The target is tRNA(adenine(34)) deaminase from Candidatus Saccharibacteria bacterium.

Its sequence is: MSDEDNMRLAIDVAKDAEASGGAAIGAIMVKDGKVIAQGLSNPWGKRDPSNHGEIDCIRNTAKDNDLMDMQGCTLYGTLEPCSMCVGAALWAGVDRIVFGAYAEDVAGNDYEYDNYSSEELAKTSRKAANPSRGKIEIIGGVLHEECKELLKDYKEWQKQ

The starting minibinder is: EEEFTQILRQFHADLRSASPEEKEAYRQKYQALQEALEEQARRDPDFKALLQAARKGKGLLGQQLALRERREEGRGESAVDAAVEIARAILEQ

Co-folded model of the target and the binder:
Amino acid sequence: MSDEDNMRLAIDVAKDAEASGGAAIGAIMVKDGKVIAQGLSNPWGKRDPSNHGEIDCIRNTAKDNDLMDMQGCTLYGTLEPCSMCVGAALWAGVDRIVFGAYAEDVAGNDYEYDNYSSEELAKTSRKAANPSRGKIEIIGGVLHEECKELLKDYKEWQKQ
Amino acid sequence: EEEFTQILRQFHADLRSASPEEKEAYRQKYQALQEALEEQARRDPDFKALLQAARKGKGLLGQQLALRERREEGRGESAVDAAVEIARAILEQ
């Protein structure tokens, strides 16, 4: 399946998150062309400020597949990952991150973003320089307009 | 195209086009669907196996993938039919 095909599945997860009362942000983990886990952003419901969809997805990947080294995996997210989530993916050994909407599409949201792009974080991380874990490839803008549309109500969701 | 997936697709489209005042009713239907599927799994071992085989965390993507796999194999058709009937009864009201 292509990166676009997999991003459409991540969009389905985002819709599930929205229907469950969370932000319309979703994540999936893919290995060997197969979806092996999903994650939902639910920091308020879980009472866990770190429970972003990417973090949830990495945790589920490990538990559901008994997989502690995620070499060969691609993490798809409907929104650009924050510095925390890029770090988690680097730590887990994820080879690729593919995302749809950019952080700028929701600019002004301190909850999800810091001063660094996902690409800058991947390039400057000491983990990224480690040959045994390799470098992480980050590709943005896949199904960008569809992923951006998911976020149309994001600011209203934050006011809850 | 899977009937379960089509029902969910229409539900999500309706939710996203709904007014803010109406969105909470859709979310309550979605929660009711999750509860009904879990209740069916408690009563029916074939349905439970379907949900357990599909679950990769919470949410309906795993359920969609499992239902598609079972239908392609020609096995567990009563469990697939039950999932469709539950979704139709709850989401299409």

All structures and binding effects here are model predictions, and experiments might show something different.

Our first mutant changes the binder's lysine 58 to leucine, and computed binding drops sharply. Lys58 sits in a loop and hydrogen-bonds through its backbone to the target's Gln38. Leucine has the same backbone groups, yet the binder can no longer be placed reliably, so that contact alone doesn't explain the loss. The starting sequence remains the working design, which changes only when a mutant does better.

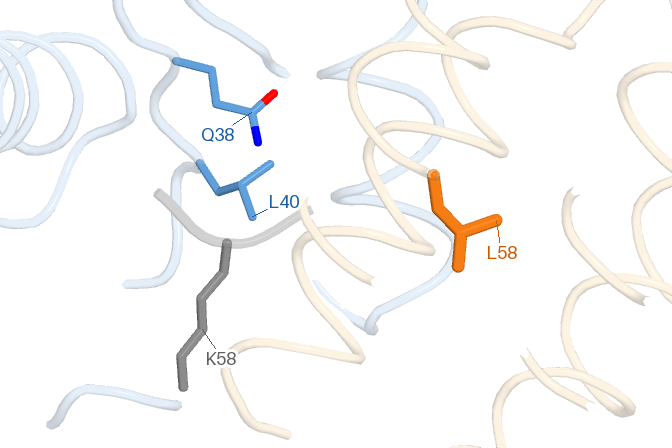
Lysine 58 (old side chain, gray) to leucine (new, orange), overlaid on the earlier pose, with target Gln38 and Leu40 (blue). Each close-up shows one of several predicted models, with close polar atoms joined by dashes; the discussion ignores those that don't recur across predictions.

Arginine 16 to valine, in helix 1, is predicted to impair binding severely. Arg16 forms a salt bridge with the target's Glu18, rests against Glu18 and Leu150, and hydrogen-bonds to the backbone of Glu149 and Leu150. Short, uncharged valine cannot supply those polar contacts, and no dependable pose emerges. They apparently outweigh any repulsion from the target's nearby Lys152.

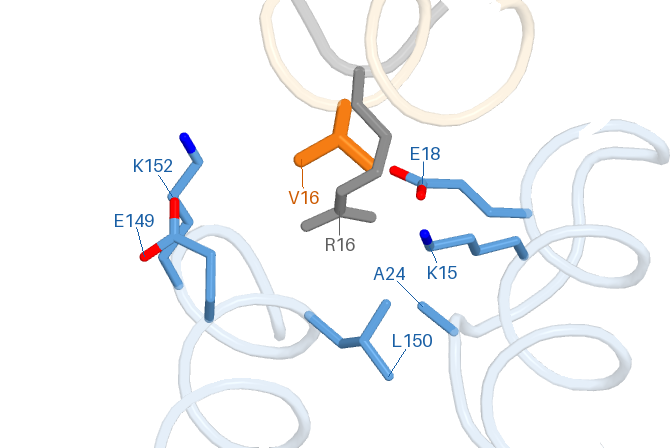
Arginine 16 to valine, with target Lys15, Glu18, Glu149, Leu150 and Lys152.

When we change glycine 59 to arginine, computed binding goes down. This loop glycine only grazes the target's Asp16 and Gln38, and the mutant's placement is uncertain. The loop may need glycine's small size or its unusual backbone freedom.

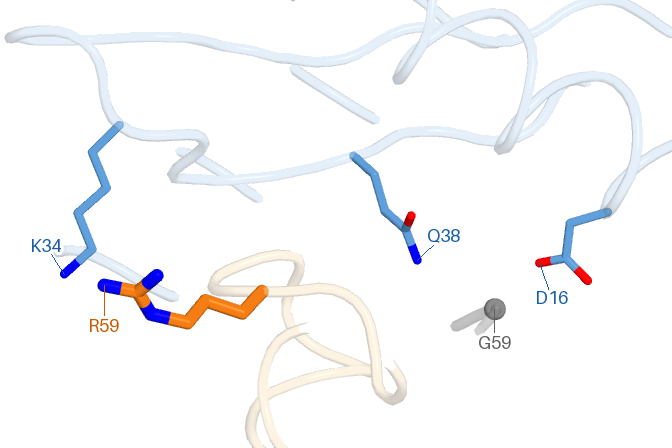
Glycine 59 to arginine, overlaid on the earlier pose, with target Asp16, Lys34 and Gln38.

In helix 2, lysine 23 to serine is predicted to impair binding. Lys23 makes only glancing contact with the target's Asp153, but with serine the binder finds no clear position. A loose attraction between opposite charges could be what is lost.

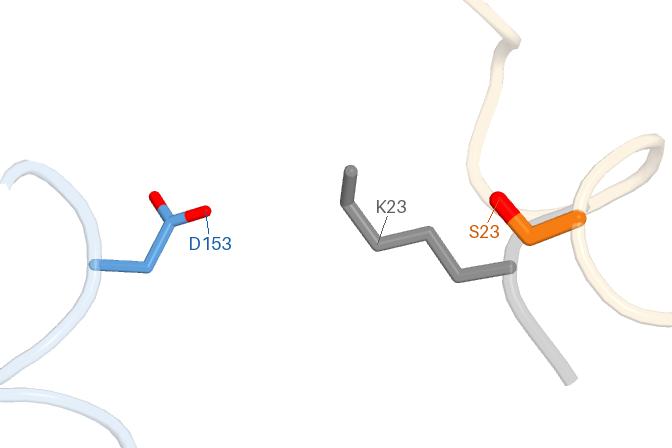
Lysine 23 to serine, with target Asp153.

Computed binding falls with leucine 65 to glutamine, in helix 4. Leu65 has no consistent contact with the target, so the contacts don't explain why the pose becomes unreliable. Perhaps a polar side chain is unwelcome on this face of the helix.

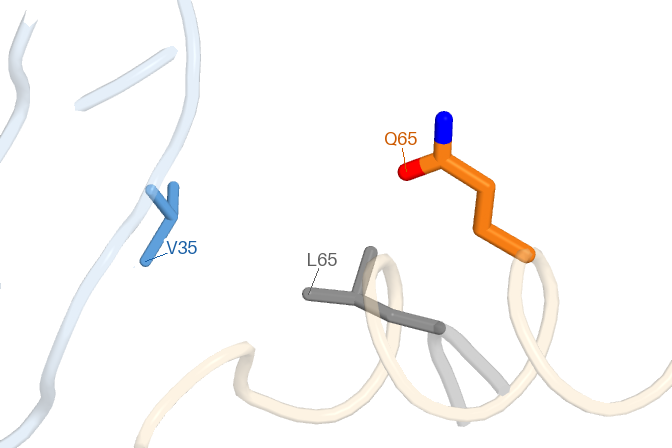
Leucine 65 to glutamine, with target Val35.

Now take tyrosine 30 to alanine, in helix 2: computed binding goes far down. Tyr30 hydrogen-bonds to the target's Asp16 and lies against both Asp16 and Ala19. Alanine has neither the hydroxyl nor the broad ring, which probably explains why no convincing complex forms in the model.

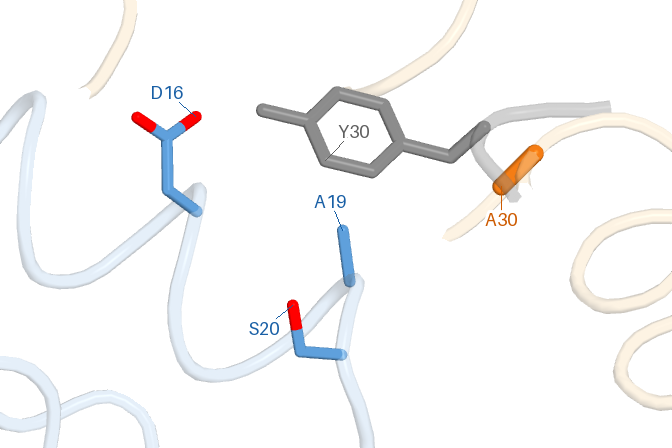
Tyrosine 30 to alanine, with target Asp16, Ala19 and Ser20.

Phenylalanine 11 to tyrosine, in helix 1, is predicted to impair binding. Phe11 just brushes the target's Ala19, yet adding a hydroxyl leaves the pose in doubt. One possibility is that this polar group lands in nonpolar surroundings without a partner.

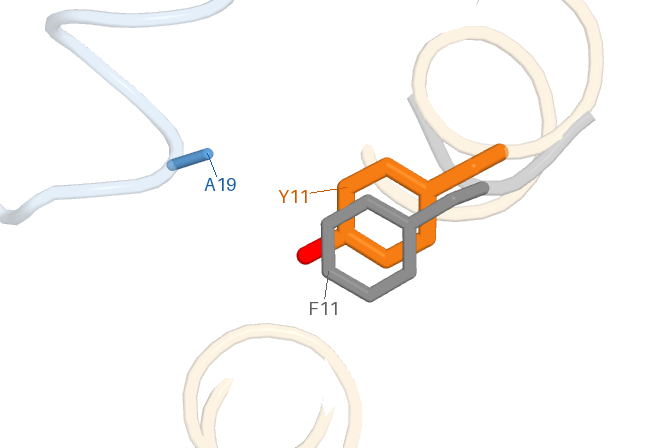
Phenylalanine 11 to tyrosine, with target Ala19.

With arginine 16 to alanine, computed binding goes down. Alanine cannot replace the salt bridge to the target's Glu18 or the hydrogen bonds to its backbone, and the binder's position is unresolved. The penalty is smaller than with valine, but both replacements suggest a need for arginine's reach and charged tip.

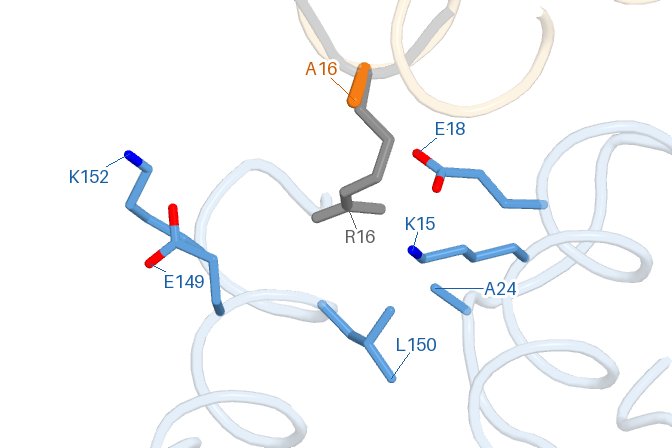
Arginine 16 to alanine, with target Lys15, Glu18, Glu149, Leu150 and Lys152.

Changing lysine 58 to alanine is predicted to impair binding greatly. The backbone that bonds to the target's Gln38 is still there, but there is no trustworthy pose. Since small and large nonpolar side chains both fare badly, lysine may contribute through its charge or its effect on loop shape.

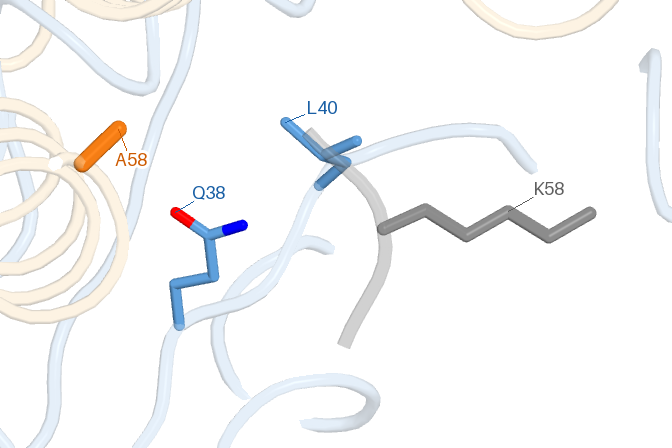
Lysine 58 to alanine, overlaid on the earlier pose, with target Gln38 and Leu40.

In the same loop, lysine 56 to alanine is predicted to improve binding. Lys56 leans on the target's Ile36, whereas Ala56 sits against Val35 and makes a backbone-to-backbone hydrogen bond with Gln38. The smaller side chain seems to let the loop settle along the target's strand. Elsewhere, the binder's Arg9 gains a salt bridge with target Asp12, and the binder's His12 comes up against target Asp16. This becomes the working design.

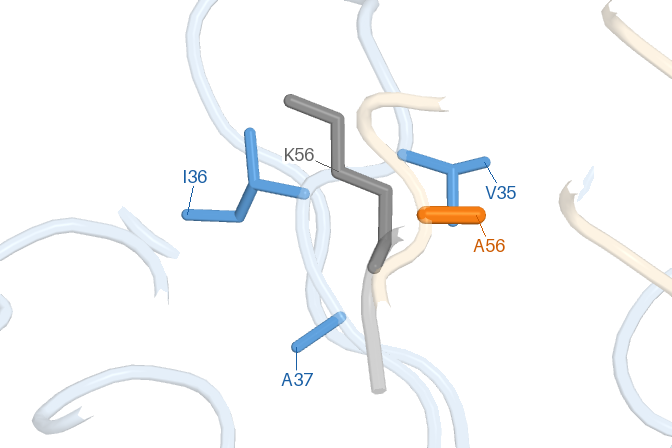
Lysine 56 to alanine, the old binder overlaid on the new pose, with target Val35, Ile36 and Ala37.

Arginine 55 to glycine, in helix 3, leaves computed binding essentially unchanged. Arg55 only skims the target's Val35, Ile36 and Ala37, and glycine makes no lasting contact. Meanwhile, the binder's Gln64 gains a hydrogen bond to target Asp12, and its Leu65 meets target Leu9. These additions bring no net benefit, and we keep Arg55.

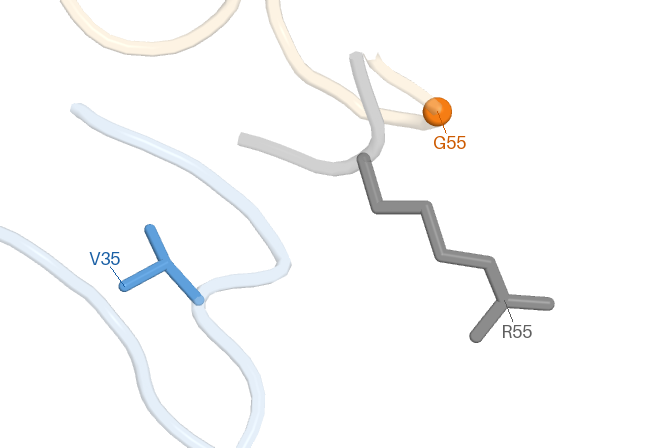
Arginine 55 to glycine, with target Val35.

For arginine 27 to glycine, in helix 2, computed binding falls steeply. Arg27 hydrogen-bonds to the backbone of the target's Glu18 and covers Ala19. Glycine removes that side chain and also tends to destabilize helices, and either effect could account for the poorly defined complex.

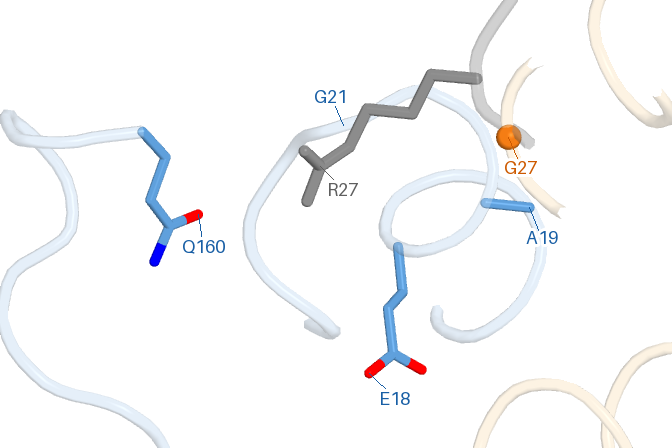
Arginine 27 to glycine, with target Glu18, Ala19, Gly21 and Gln160.

Alanine 56 to glutamine is predicted to impair binding. Alanine's fit against the target's Val35 and its backbone bond to Gln38 give way to faint contacts along that strand and with Asp64. As with lysine, a longer side chain appears to keep the loop from seating closely.

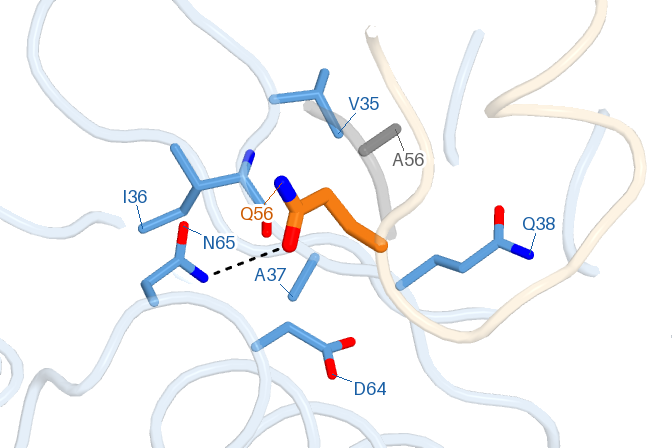
Alanine 56 to glutamine, with target Val35 through Gln38, Asp64 and Asn65.

With leucine 60 to methionine, in helix 4, computed binding goes up. In the working design, Leu60 only brushes the target's Asp16 and Gln38. Methionine nestles against Asp16, perhaps because its unbranched chain adapts more easily, and the binder's Gln64 gains a hydrogen bond to target Asp12. We carry Met60 forward alongside Ala56.

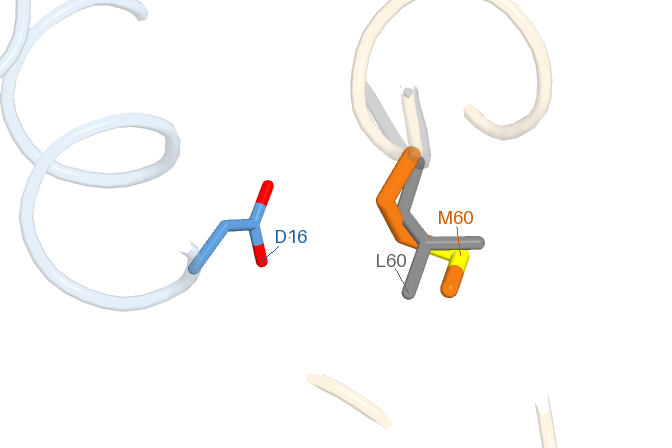
Leucine 60 to methionine, with target Asp16.

Tyrosine 30 to lysine is predicted to impair binding heavily. Lysine could in principle pair with the target's Asp16, but the mutant has no secure placement. Together with the alanine result, this suggests that the site wants a ring across target Asp16 and Ala19, holding a hydrogen-bonding group in position.

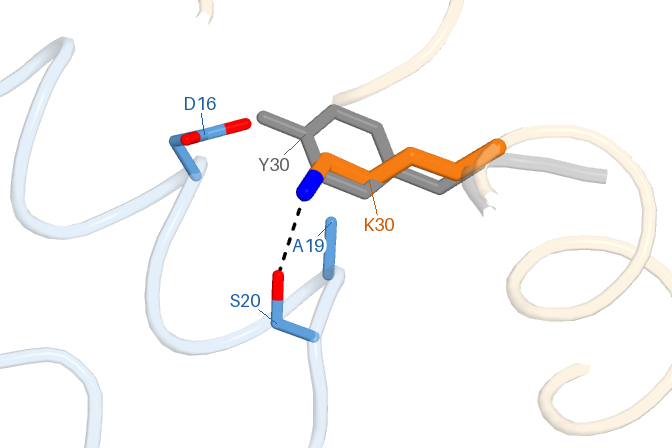
Tyrosine 30 to lysine, with target Asp16, Ala19 and Ser20.

In helix 1, leucine 8 to tyrosine sends computed binding far down. Leu8 grazes the target's Asp16, and tyrosine manages only light contact with Asp12 and Asp16. The losses appear elsewhere: the binder's His12 and Ala56 stop resting on target Asp16 and Val35, respectively, and its Gln64 loses the bond to target Asp12. The bulkier ring may nudge the binder out of alignment.

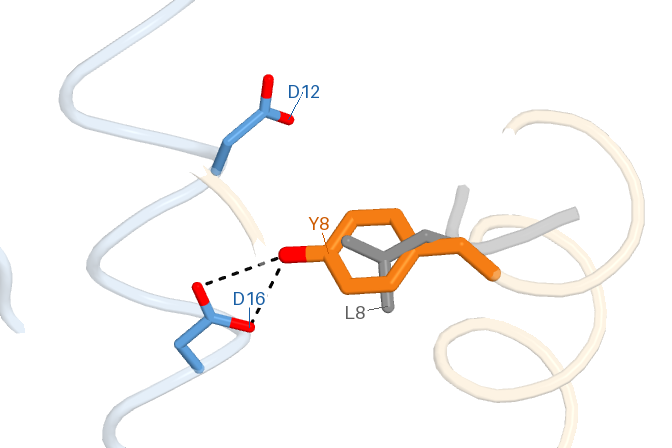
Leucine 8 to tyrosine, with target Asp12 and Asp16.

Changing arginine 27 to tryptophan is predicted to impair binding drastically. The contacts with the target's Glu18 backbone and Ala19 give way to an uncertain pose. Neither glycine nor a large ring substitutes here, so what likely matters is a flexible chain ending in hydrogen-bond donors.

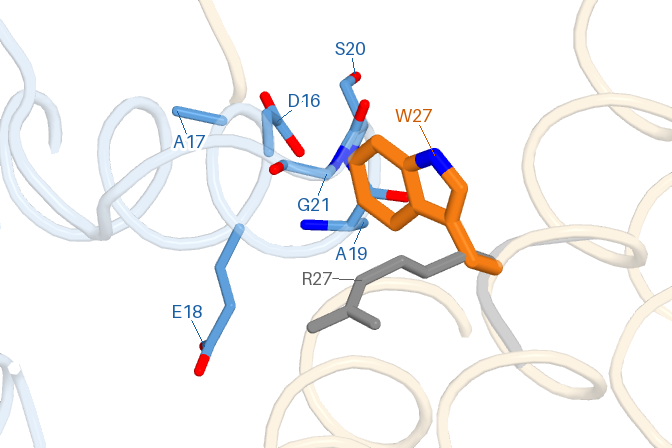
Arginine 27 to tryptophan, overlaid on the earlier pose, with target Asp16 through Gly21.

Computed binding goes up with glutamine 63 to leucine, in helix 4. Neither side chain touches the target consistently. Elsewhere, the binder's Arg16 now lies against target Lys15, and its Gly57 backbone bonds to target Asp64 and the backbone of Gln38. The binder's His12 and Ala56 lose their packing against target Asp16 and Val35. Leucine may act indirectly by steadying the helix, though the contacts don't establish that. We keep this replacement.

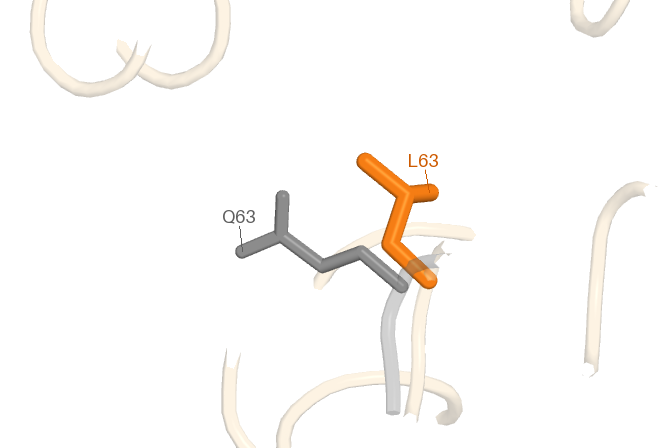
Glutamine 63 to leucine, with no target residue close enough to be drawn.

The best design overall combines lysine 56 to alanine, leucine 60 to methionine and glutamine 63 to leucine, and it is predicted to bind far better than the start.

Its sequence is: EEEFTQILRQFHADLRSASPEEKEAYRQKYQALQEALEEQARRDPDFKALLQAARAGKGMLGLQLALRERREEGRGESAVDAAVEIARAILEQ

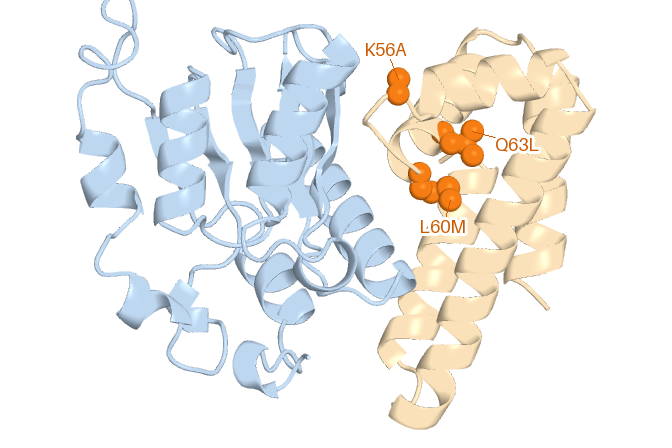
The final complex, with the target pale blue, the binder pale orange and the replaced side chains as orange spheres.

So what does this target want? Around its helix bearing Asp12, Asp16, Glu18 and Ala19, the predictions favor side chains that both pack and make polar bonds. On the binder, that means Arg16 for the salt bridge and bonds to the target backbone, Arg27 for another such bond, and Tyr30 for its ring and hydroxyl. Flexible Met60 is preferred over leucine beside target Asp16. The final model also pairs binder Arg9 and Gln64 with target Asp12, and sets binder Leu61 and Leu65 on the nonpolar patch of target Leu9, Val13 and Val35, although of these only Leu65 is tested by a replacement.

Along the target's strand from Val35 to Gln38, the predictions favor a binder loop with small Ala56, backbone bonds from Gly57, and Lys58 and Gly59 left intact, with leucine at nearby position 63. They disfavor long side chains at binder position 56, nonpolar ones at 58, tyrosine at 8 or 11, serine at 23 and glutamine at 65. Several of those positions hardly touch the target, so a light contact is no guarantee that a residue is free to change.